# Reshaping a Nanobody Interface, One Candidate at a Time

The target was a bacterial plasmid stabilization protein, and the binder was a nanobody, a single antibody domain that usually grips through three variable loops, CDR1 to CDR3. Every structure and every effect described here was computed, judged where the two proteins meet, and not measured in a laboratory. Whether any of these designs really binds is unknown.

Target sequence: MKVRLEMTRPALKDLARLDRITRERVVAALERLTQHPETVDLKKLEGTTDIWRYRVGDWRVILRFDREKGILYVLHVKHRREAYRG

Starting nanobody: QVQLVESGGGLVQAGDSLRLSCAASGRTFSKLSMAWFRQAPGKEREFVAAINWSGGFTYYADSVRGRFTISKDNAKNTVNLRMNSLKSEDTAIYYCAATDSRFLVYPENDEEFAYWGQGTQVTVSS

The predicted pose of the binder on its target:
Amino acid sequence: MKVRLEMTRPALKDLARLDRITRERVVAALERLTQHPETVDLKKLEGTTDIWRYRVGDWRVILRFDREKGILYVLHVKHRREAYRG
Amino acid sequence: QVQLVESGGGLVQAGDSLRLSCAASGRTFSKLSMAWFRQAPGKEREFVAAINWSGGFTYYADSVRGRFTISKDNAKNTVNLRMNSLKSEDTAIYYCAATDSRFLVYPENDEEFAYWGQGTQVTVSS
Repeated sequence: MKVRLEMTRPALKDLARLDRITRERVVAALERLTQHPETVDLKKLEGTTDIWRYRVGDWRVILRFDREKGILYVLHVKHRREAYRG
Repeated sequence: QVQLVESGGGLVQAGDSLRLSCAASGRTFSKLSMAWFRQAPGKEREFVAAINWSGGFTYYADSVRGRFTISKDNAKNTVNLRMNSLKSEDTAIYYCAATDSRFLVYPENDEEFAYWGQGTQVTVSS
């Protein structure tokens, strides 16, 4: 099963602030999510209807799933310390 | 090294749908991230939509989100733009663009794209 991602401007801004090696690692992880979503560390955030967290090493990718369109919106890429608050 | 040729433009009524295609020739189509830009008379060229080389990542301008869909067909070496619910404001020349980058950090910036097509006219009348 393939998954499509739609990148948001805040997520692109987050990725732009990462050093190149870290950004490439996160992008590669997002590619794995699109190809093999069953194999990734993806968990729904409690207290939400549609927000998911994708764990990539020390980084957390925050996603919103639109079930009607079958699209995952990439909302943010945060370090695990910052993602802990939300 | 890469040539892009757009097709599918034309004159349509507001509310109609239209499908644009961009055929790429040259090396390594499967390793191109591609985009559509448009330019209305008297305005600057603006970003419409983009898709990375694998087809798994998409990006849309706010003005077209929910109405337009970009897709990539590596078997046919084409990128497509399905435009639904067209408005007169969508009237423009639509340009296909491409770059060798796997990931588009700044997809709205036309400087990210090294290769450009000649454009196809879309006119939406009321």

Residues are numbered sequentially along each chain, not by an antibody scheme.

In the starting model, CDR2 lay along the target strand holding Leu5 and Met7. The binder's Gly56 and Thr58 made backbone hydrogen bonds there, and Thr58 added one from its side chain to the backbone of Leu5. Phe57 covered Leu5, Val27, Leu30, Glu31 and Thr34, while Tyr59 rested on Met7 and Leu12. From CDR3, Phe103 entered a greasy pocket formed by Met7, Leu12, Leu15 and Val27, with Val105 and Tyr106 against Ala16 and Pro107 against Leu12. Three salt bridges framed the site: binder Asp62 and Glu108 with target Arg9, and binder Arg65 with target Glu6.

Each candidate below altered the current lead, meaning the best design so far.

## 1. Positions 59 and 108

The first candidate carried phenylalanine in place of Tyr59 and tyrosine in place of Glu108. It ranked worse, so the starting design remained the current lead. Phe59 still covered the target's Met7 and Leu12. Tyr108 lay over Arg9 and Leu12, but the salt bridge from Glu108 to Arg9 was gone. Losing that charge pairing may explain the drop, though the two changes were not separated.

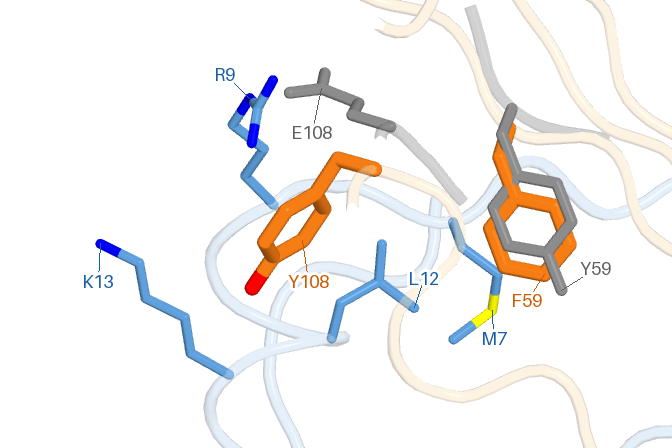
Phenylalanine in place of Tyr59 and tyrosine in place of Glu108, with the new side chains in orange, the old in gray, and target residues Met7, Arg9, Leu12 and Lys13 in blue. The close-ups each come from a single predicted structure, whose polar contacts are dashed; the text counts only contacts that most of the models share.

## 2. Positions 56 and 108

Here arginine stood in place of Gly56 and aspartate in place of Glu108. The pair was predicted to be harmful, and the lead was kept. Arg56 retained the backbone hydrogen bond to Leu5 and reached Thr34, but it also sat near Lys2, which carries the same positive charge. Asp108, an acid with a shorter side chain, no longer held Arg9. Either effect could have contributed.

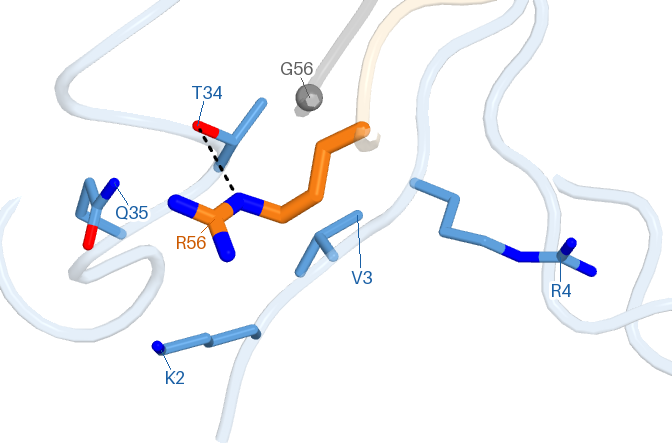
Arginine in place of Gly56, near target residues Lys2, Val3, Arg4, Thr34 and Gln35.

## 3. Position 101

This candidate had a single change in CDR3, arginine in place of Ser101. It ranked about level with the lead and was not carried forward. Neither the serine nor the arginine held any lasting contact with the target, so the change is best read as harmless: a charge added where it had nothing to meet.

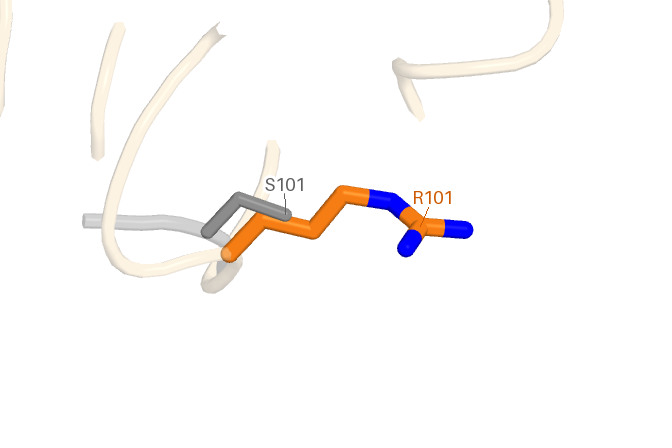
Arginine in place of Ser101, with no target residue close enough to be drawn.

## 4. Positions 56 and 59

Aspartate in place of Gly56 was combined with lysine in place of Tyr59. The candidate ranked far worse, and the lead stood. The model no longer placed the binder reliably, so its new contacts cannot be read. Before the change, Tyr59 had covered Met7 and Leu12; a charged lysine is a poor match for those greasy side chains, which may be part of the reason. The share owed to Asp56 is unknown.

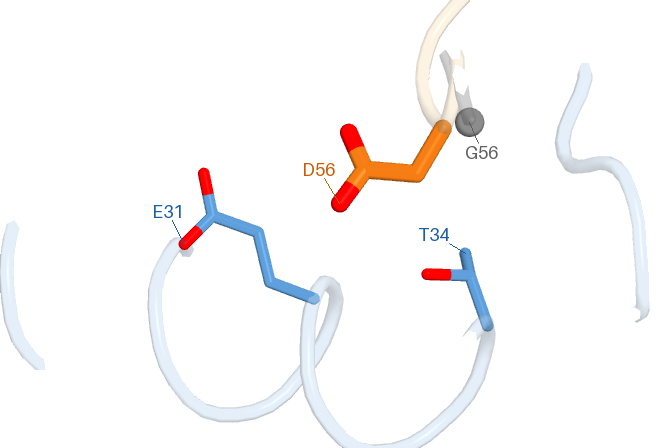
Aspartate in place of Gly56, laid onto the earlier design's pose, with target residues Glu31 and Thr34.

## 5. Positions 29 and 113

Valine in place of Phe29, in CDR1, came together with tyrosine in place of Phe113, in CDR3. This candidate ranked better and became the current lead. The contacts do not explain why: neither position touched the target before or after, and Phe103 even lost its contact with Met7. The pair was predicted to be helpful, but which member mattered was not tested.

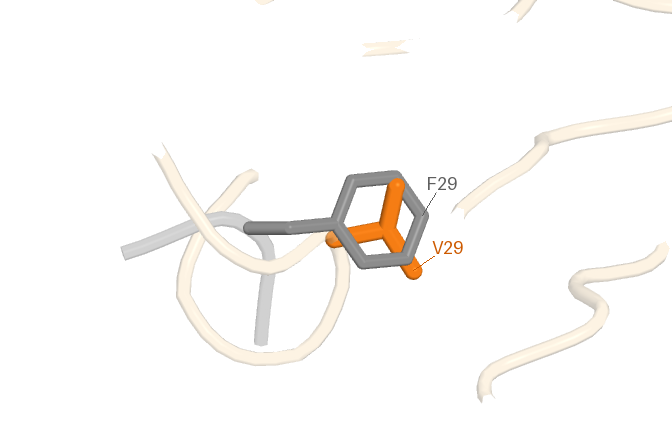
Valine in place of Phe29, with no target residue close enough to be drawn.

## 6. Positions 103 and 108

Isoleucine in place of Phe103 was joined by threonine in place of Glu108. The result ranked far worse than the lead, which was kept. The binder again had no dependable placement, so only the old contacts can be discussed. Phe103 had filled a pocket between Leu12, Leu15 and Val27, and Glu108 had paired with Arg9. Threonine has no charge to replace that pairing, a plausible but unseparated part of the loss.

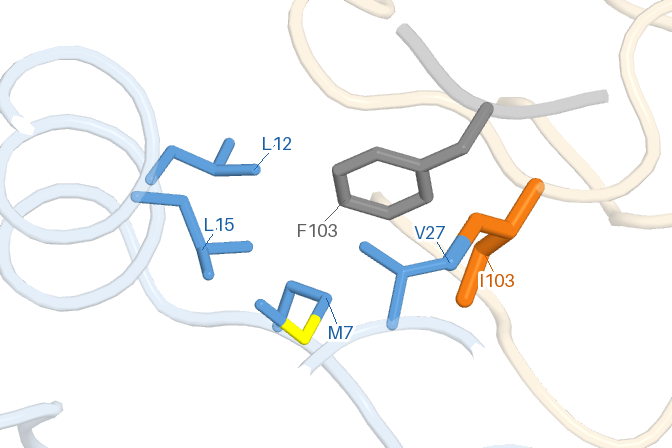
Isoleucine in place of Phe103, with target residues Met7, Leu12, Leu15 and Val27.

## 7. Position 57

One CDR2 change was made, isoleucine in place of Phe57. It ranked better, and because it was made alone the predicted gain belongs to it. This candidate became the current lead. Phe57 had touched Leu5, Leu30, Glu31 and Thr34; Ile57 kept the first three and exchanged Thr34 for Met7. Nearby, the binder's Ser54 gained a hydrogen bond to Glu31, and Phe103 regained Met7. A smaller, wholly greasy side chain probably suited this patch better.

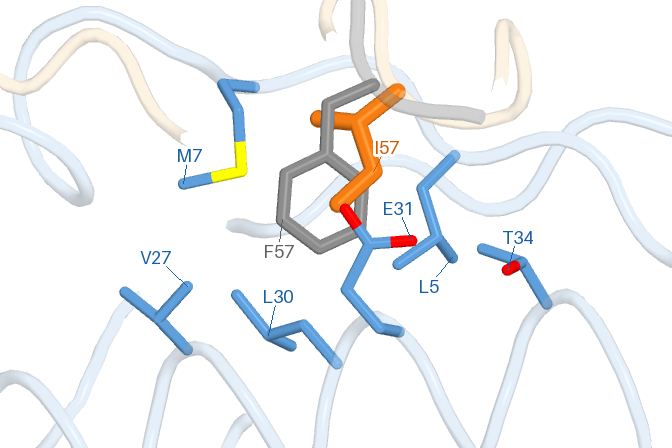
Isoleucine in place of Phe57, among target residues Leu5, Met7, Val27, Leu30, Glu31 and Thr34.

## 8. Positions 103 and 108

This time threonine took the place of Phe103, with glutamine in place of Glu108. The candidate ranked worse and the lead did not change. Thr103 touched only Val27, whereas Phe103 had also met Met7, Leu12 and Leu15. Gln108 made no lasting contact with Arg9, and Val105 and Tyr106 both came away from Ala16. A small, partly polar residue probably left the greasy pocket underfilled, although the loss at 108 came with it.

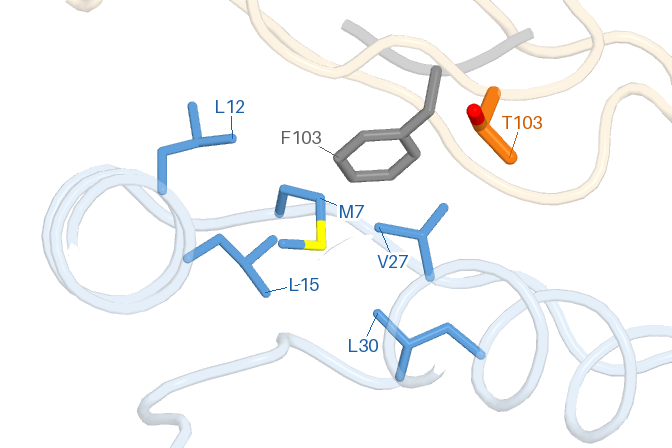
Threonine in place of Phe103, with target residues Met7, Leu12, Leu15, Val27 and Leu30.

## 9. Position 57

Tyrosine in place of Ile57 was tested alone. It was predicted to be strongly harmful, ranking far worse, and Ile57 stayed in the lead. Tyr57 kept Leu5 and Met7 but lost Leu30 and Glu31, and Phe103 let go of Met7 and Leu12. Tyr59 did gain a hydrogen bond to Arg9. The bulkier, more polar ring seems a poor fit for a patch that had accepted isoleucine.

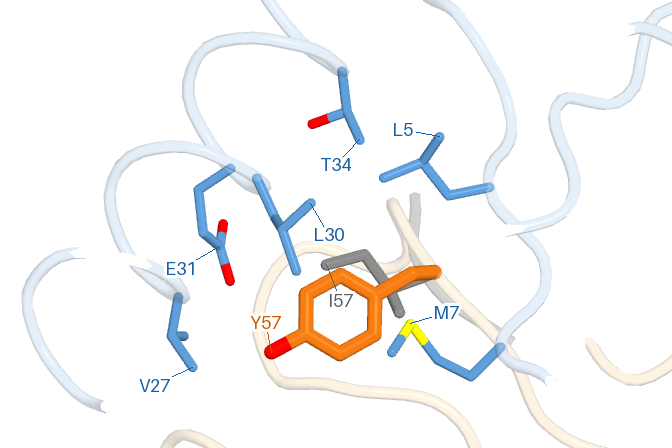
Tyrosine in place of Ile57, with target residues Leu5, Met7, Val27, Leu30, Glu31 and Thr34.

## 10. Positions 57 and 59

Phenylalanine in place of Ile57 was paired with methionine in place of Tyr59. The candidate ranked far worse, leaving the lead as it was. Phe57 kept all of isoleucine's contacts and added Val27, so contact count alone was no guide. Met59 held Leu12 but exchanged Met7 for Arg9, while Phe103 lost Met7 and Tyr106 lost Ala16. The bulk of Phe57 may have disturbed its neighbors, but Met59 could equally be involved.

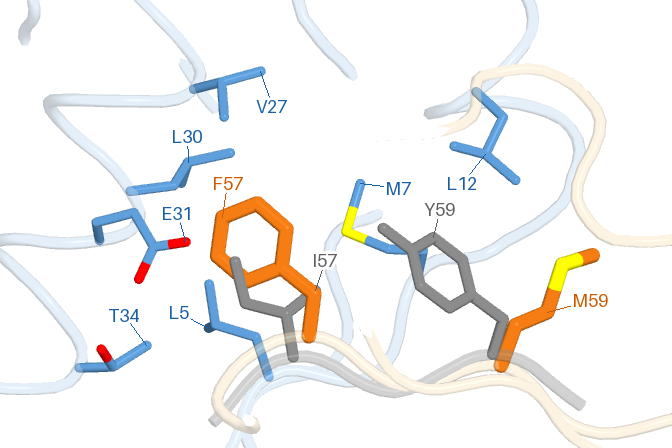
Phenylalanine in place of Ile57 and methionine in place of Tyr59, with target residues Leu5, Met7, Leu12, Val27, Leu30, Glu31 and Thr34.

## 11. Position 57

Lysine in place of Ile57 was the only change. It ranked far worse, and the lead was retained. No reliable placement emerged, so the lysine's own contacts are unknown. Ile57 had rested on Leu5, Met7, Leu30 and Glu31. Although Glu31 could attract a positive charge, burying lysine among the greasy residues is probably costly.

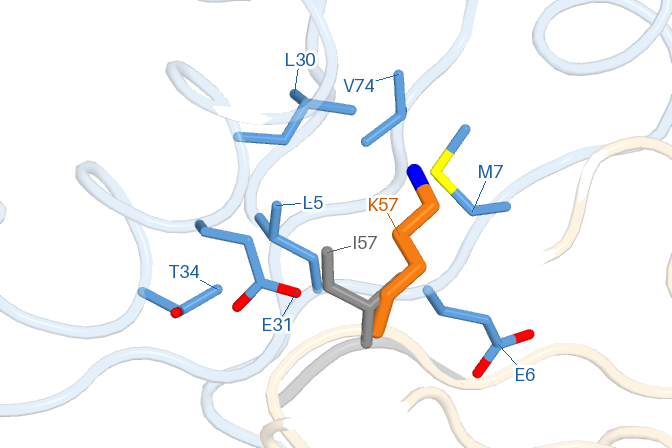
Lysine in place of Ile57, laid onto the earlier design's pose, with target residues Leu5, Glu6, Met7, Leu30, Glu31, Thr34 and Val74.

## 12. Positions 57 and 105

Tyrosine in place of Ile57 returned, now with phenylalanine in place of Val105. The pair ranked far worse, and the lead held. Tyr57 kept Leu5, Leu30 and Glu31 this time but lost Met7. Phe105 left Ala16 for Leu15 and Arg23. Since Tyr57 had already fallen far behind on its own, it probably accounts for much of the result; the effect of Phe105 remains unclear.

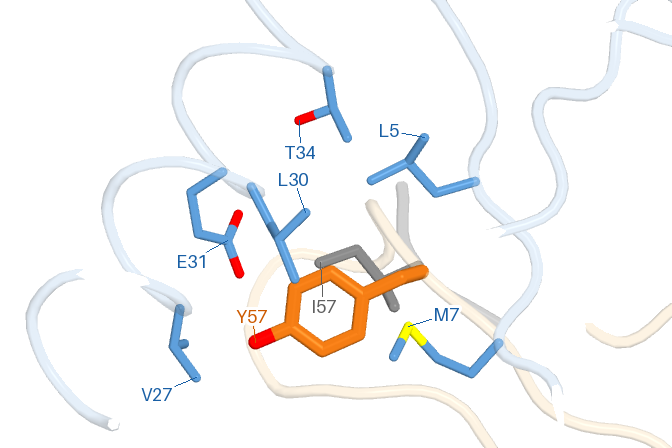
Tyrosine in place of Ile57, with target residues Leu5, Met7, Val27, Leu30, Glu31 and Thr34.

## 13. Positions 59 and 105

Isoleucine in place of Tyr59 accompanied tyrosine in place of Val105. Together they ranked about even with the lead, which was not replaced. Ile59 still covered Met7 and Leu12, so a greasy side chain could preserve those contacts without a ring. Tyr105 exchanged Ala16 for Arg23 and Val27. The pair appears harmless, though two opposing effects could also cancel.

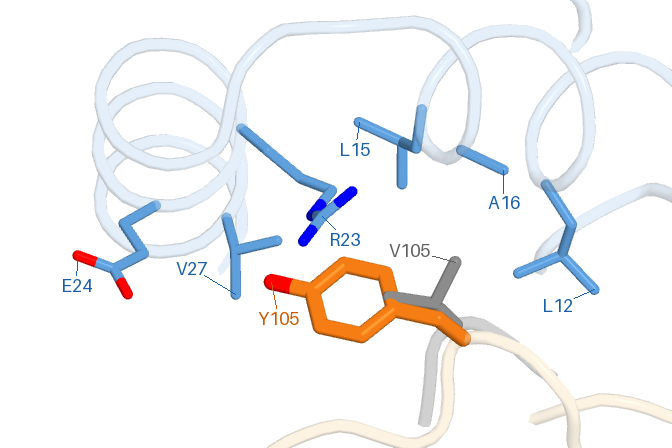
Tyrosine in place of Val105, with target residues Leu12, Leu15, Ala16, Arg23, Glu24 and Val27.

## 14. Positions 57 and 108

Methionine in place of Ile57 came with glutamine in place of Glu108. The candidate ranked far worse, and the lead went unchanged. Met57 touched the same four residues as Ile57, so its contacts do not explain the fall. Gln108 lost Arg9, and Phe103 shifted from Met7, Leu12 and Leu15 toward Ala28. The missing charge pairing is one likely contributor, but the changes were not tested apart.

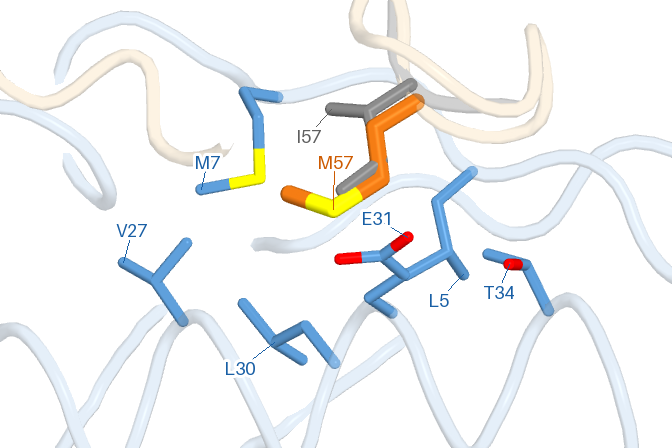
Methionine in place of Ile57, with target residues Leu5, Met7, Val27, Leu30, Glu31 and Thr34.

## 15. Positions 56 and 111

Arginine in place of Gly56 appeared again, now with asparagine in place of Glu111 in CDR3. This candidate ranked better and became the current lead. Arg56 kept its backbone hydrogen bond to Leu5, gained a hydrogen bond to Thr34, and lay against Thr34 and Gln35, despite the nearby like charge of Lys2. Tyr59 also reached Thr8. Position 111 touched nothing before or after. The long polar arginine plausibly helped, but its effect was not isolated. In candidate 2 it had arrived with the loss of Glu108 and a different residue at 57.

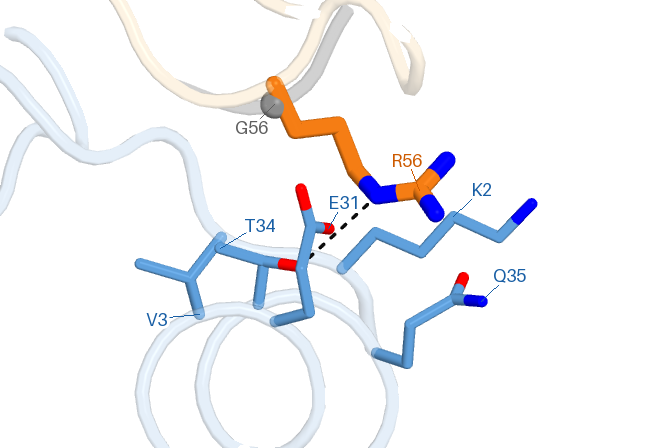
Arginine in place of Gly56, with target residues Lys2, Val3, Glu31, Thr34 and Gln35.

## 16. Positions 57 and 59

Phenylalanine in place of Ile57 was combined with valine in place of Tyr59. The candidate ranked far worse, and the lead was kept. Phe57 gave up Met7 for Val27. Val59 kept Met7 and Leu12 but lost Thr8 and Arg9, and Asp62 lost its salt bridge with Arg9. Valine's smaller size may explain the shorter reach at 59, but the blame cannot be divided.

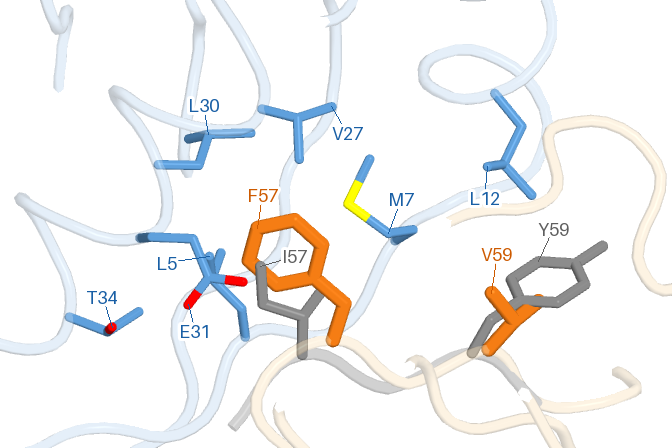
Phenylalanine in place of Ile57 and valine in place of Tyr59, with target residues Leu5, Met7, Leu12, Val27, Leu30, Glu31 and Thr34.

## 17. Positions 103 and 106

Isoleucine in place of Phe103 was joined by phenylalanine in place of Tyr106. The pair ranked worse, so the lead stayed in place. Ile103 kept Val27 but lost Met7, Leu12 and Leu15. Phe106 still rested on Ala16, as Tyr106 had. The smaller side chain at 103 probably filled the pocket less well, and the unchanged contact at 106 gives no sign of a second cause.

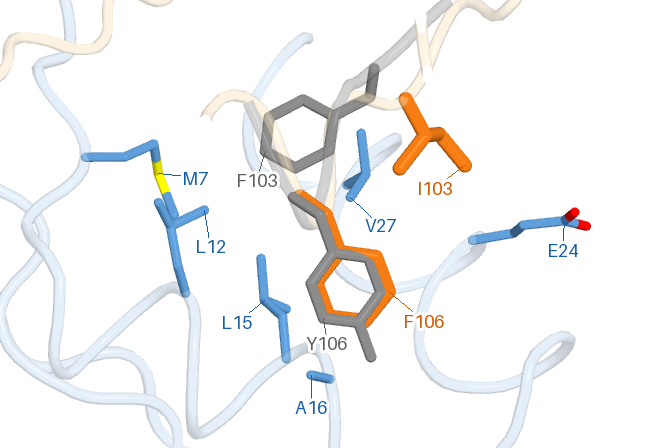
Isoleucine in place of Phe103 and phenylalanine in place of Tyr106, with target residues Met7, Leu12, Leu15, Ala16, Glu24 and Val27.

## The best design and what this target wants

The overall best was the lead set by candidate 15, which ranked far better than the starting design. It combined Val29, Arg56, Ile57, Asn111 and Tyr113.

Final nanobody: QVQLVESGGGLVQAGDSLRLSCAASGRTVSKLSMAWFRQAPGKEREFVAAINWSGRITYYADSVRGRFTISKDNAKNTVNLRMNSLKSEDTAIYYCAATDSRFLVYPENDNEYAYWGQGTQVTVSS

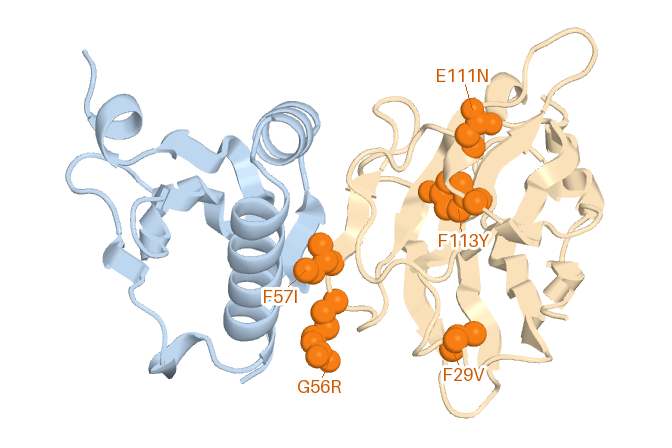
The whole final complex, with the target in pale blue, the binder in pale orange, and the side chains that differ from the start as orange spheres.

The predictions favor a compact, greasy side chain at position 57, against Leu5, Met7 and Leu30. Isoleucine ranked above phenylalanine in a direct comparison, while tyrosine and lysine each failed badly alone. Methionine is less certain, because Glu108 was lost with it.

At 103, they favor phenylalanine filling the pocket of Met7, Leu12, Leu15 and Val27. Isoleucine and threonine both lost contacts or a reliable placement, although always alongside another change. Glu108 also looks worth keeping for its charge pairing with Arg9: every candidate that replaced it ranked lower, but never with that change alone.

Position 59 needs to cover Met7 and Leu12. Tyrosine served throughout, and isoleucine was tolerated alongside Tyr105; lysine is best avoided, with the caution that it was tested only beside Asp56. At 56, arginine is promising for its reach to Thr34 and Gln35, provided the rest of the interface stays intact.

Thr58, Asp62 and Arg65 were never varied, but their hydrogen bonds and salt bridges recurred in the final model and are sensible to preserve. Away from the interface, contacts offer little guidance: Arg101 changed almost nothing, while the pair at 29 and 113 was predicted to help for reasons the contacts do not show.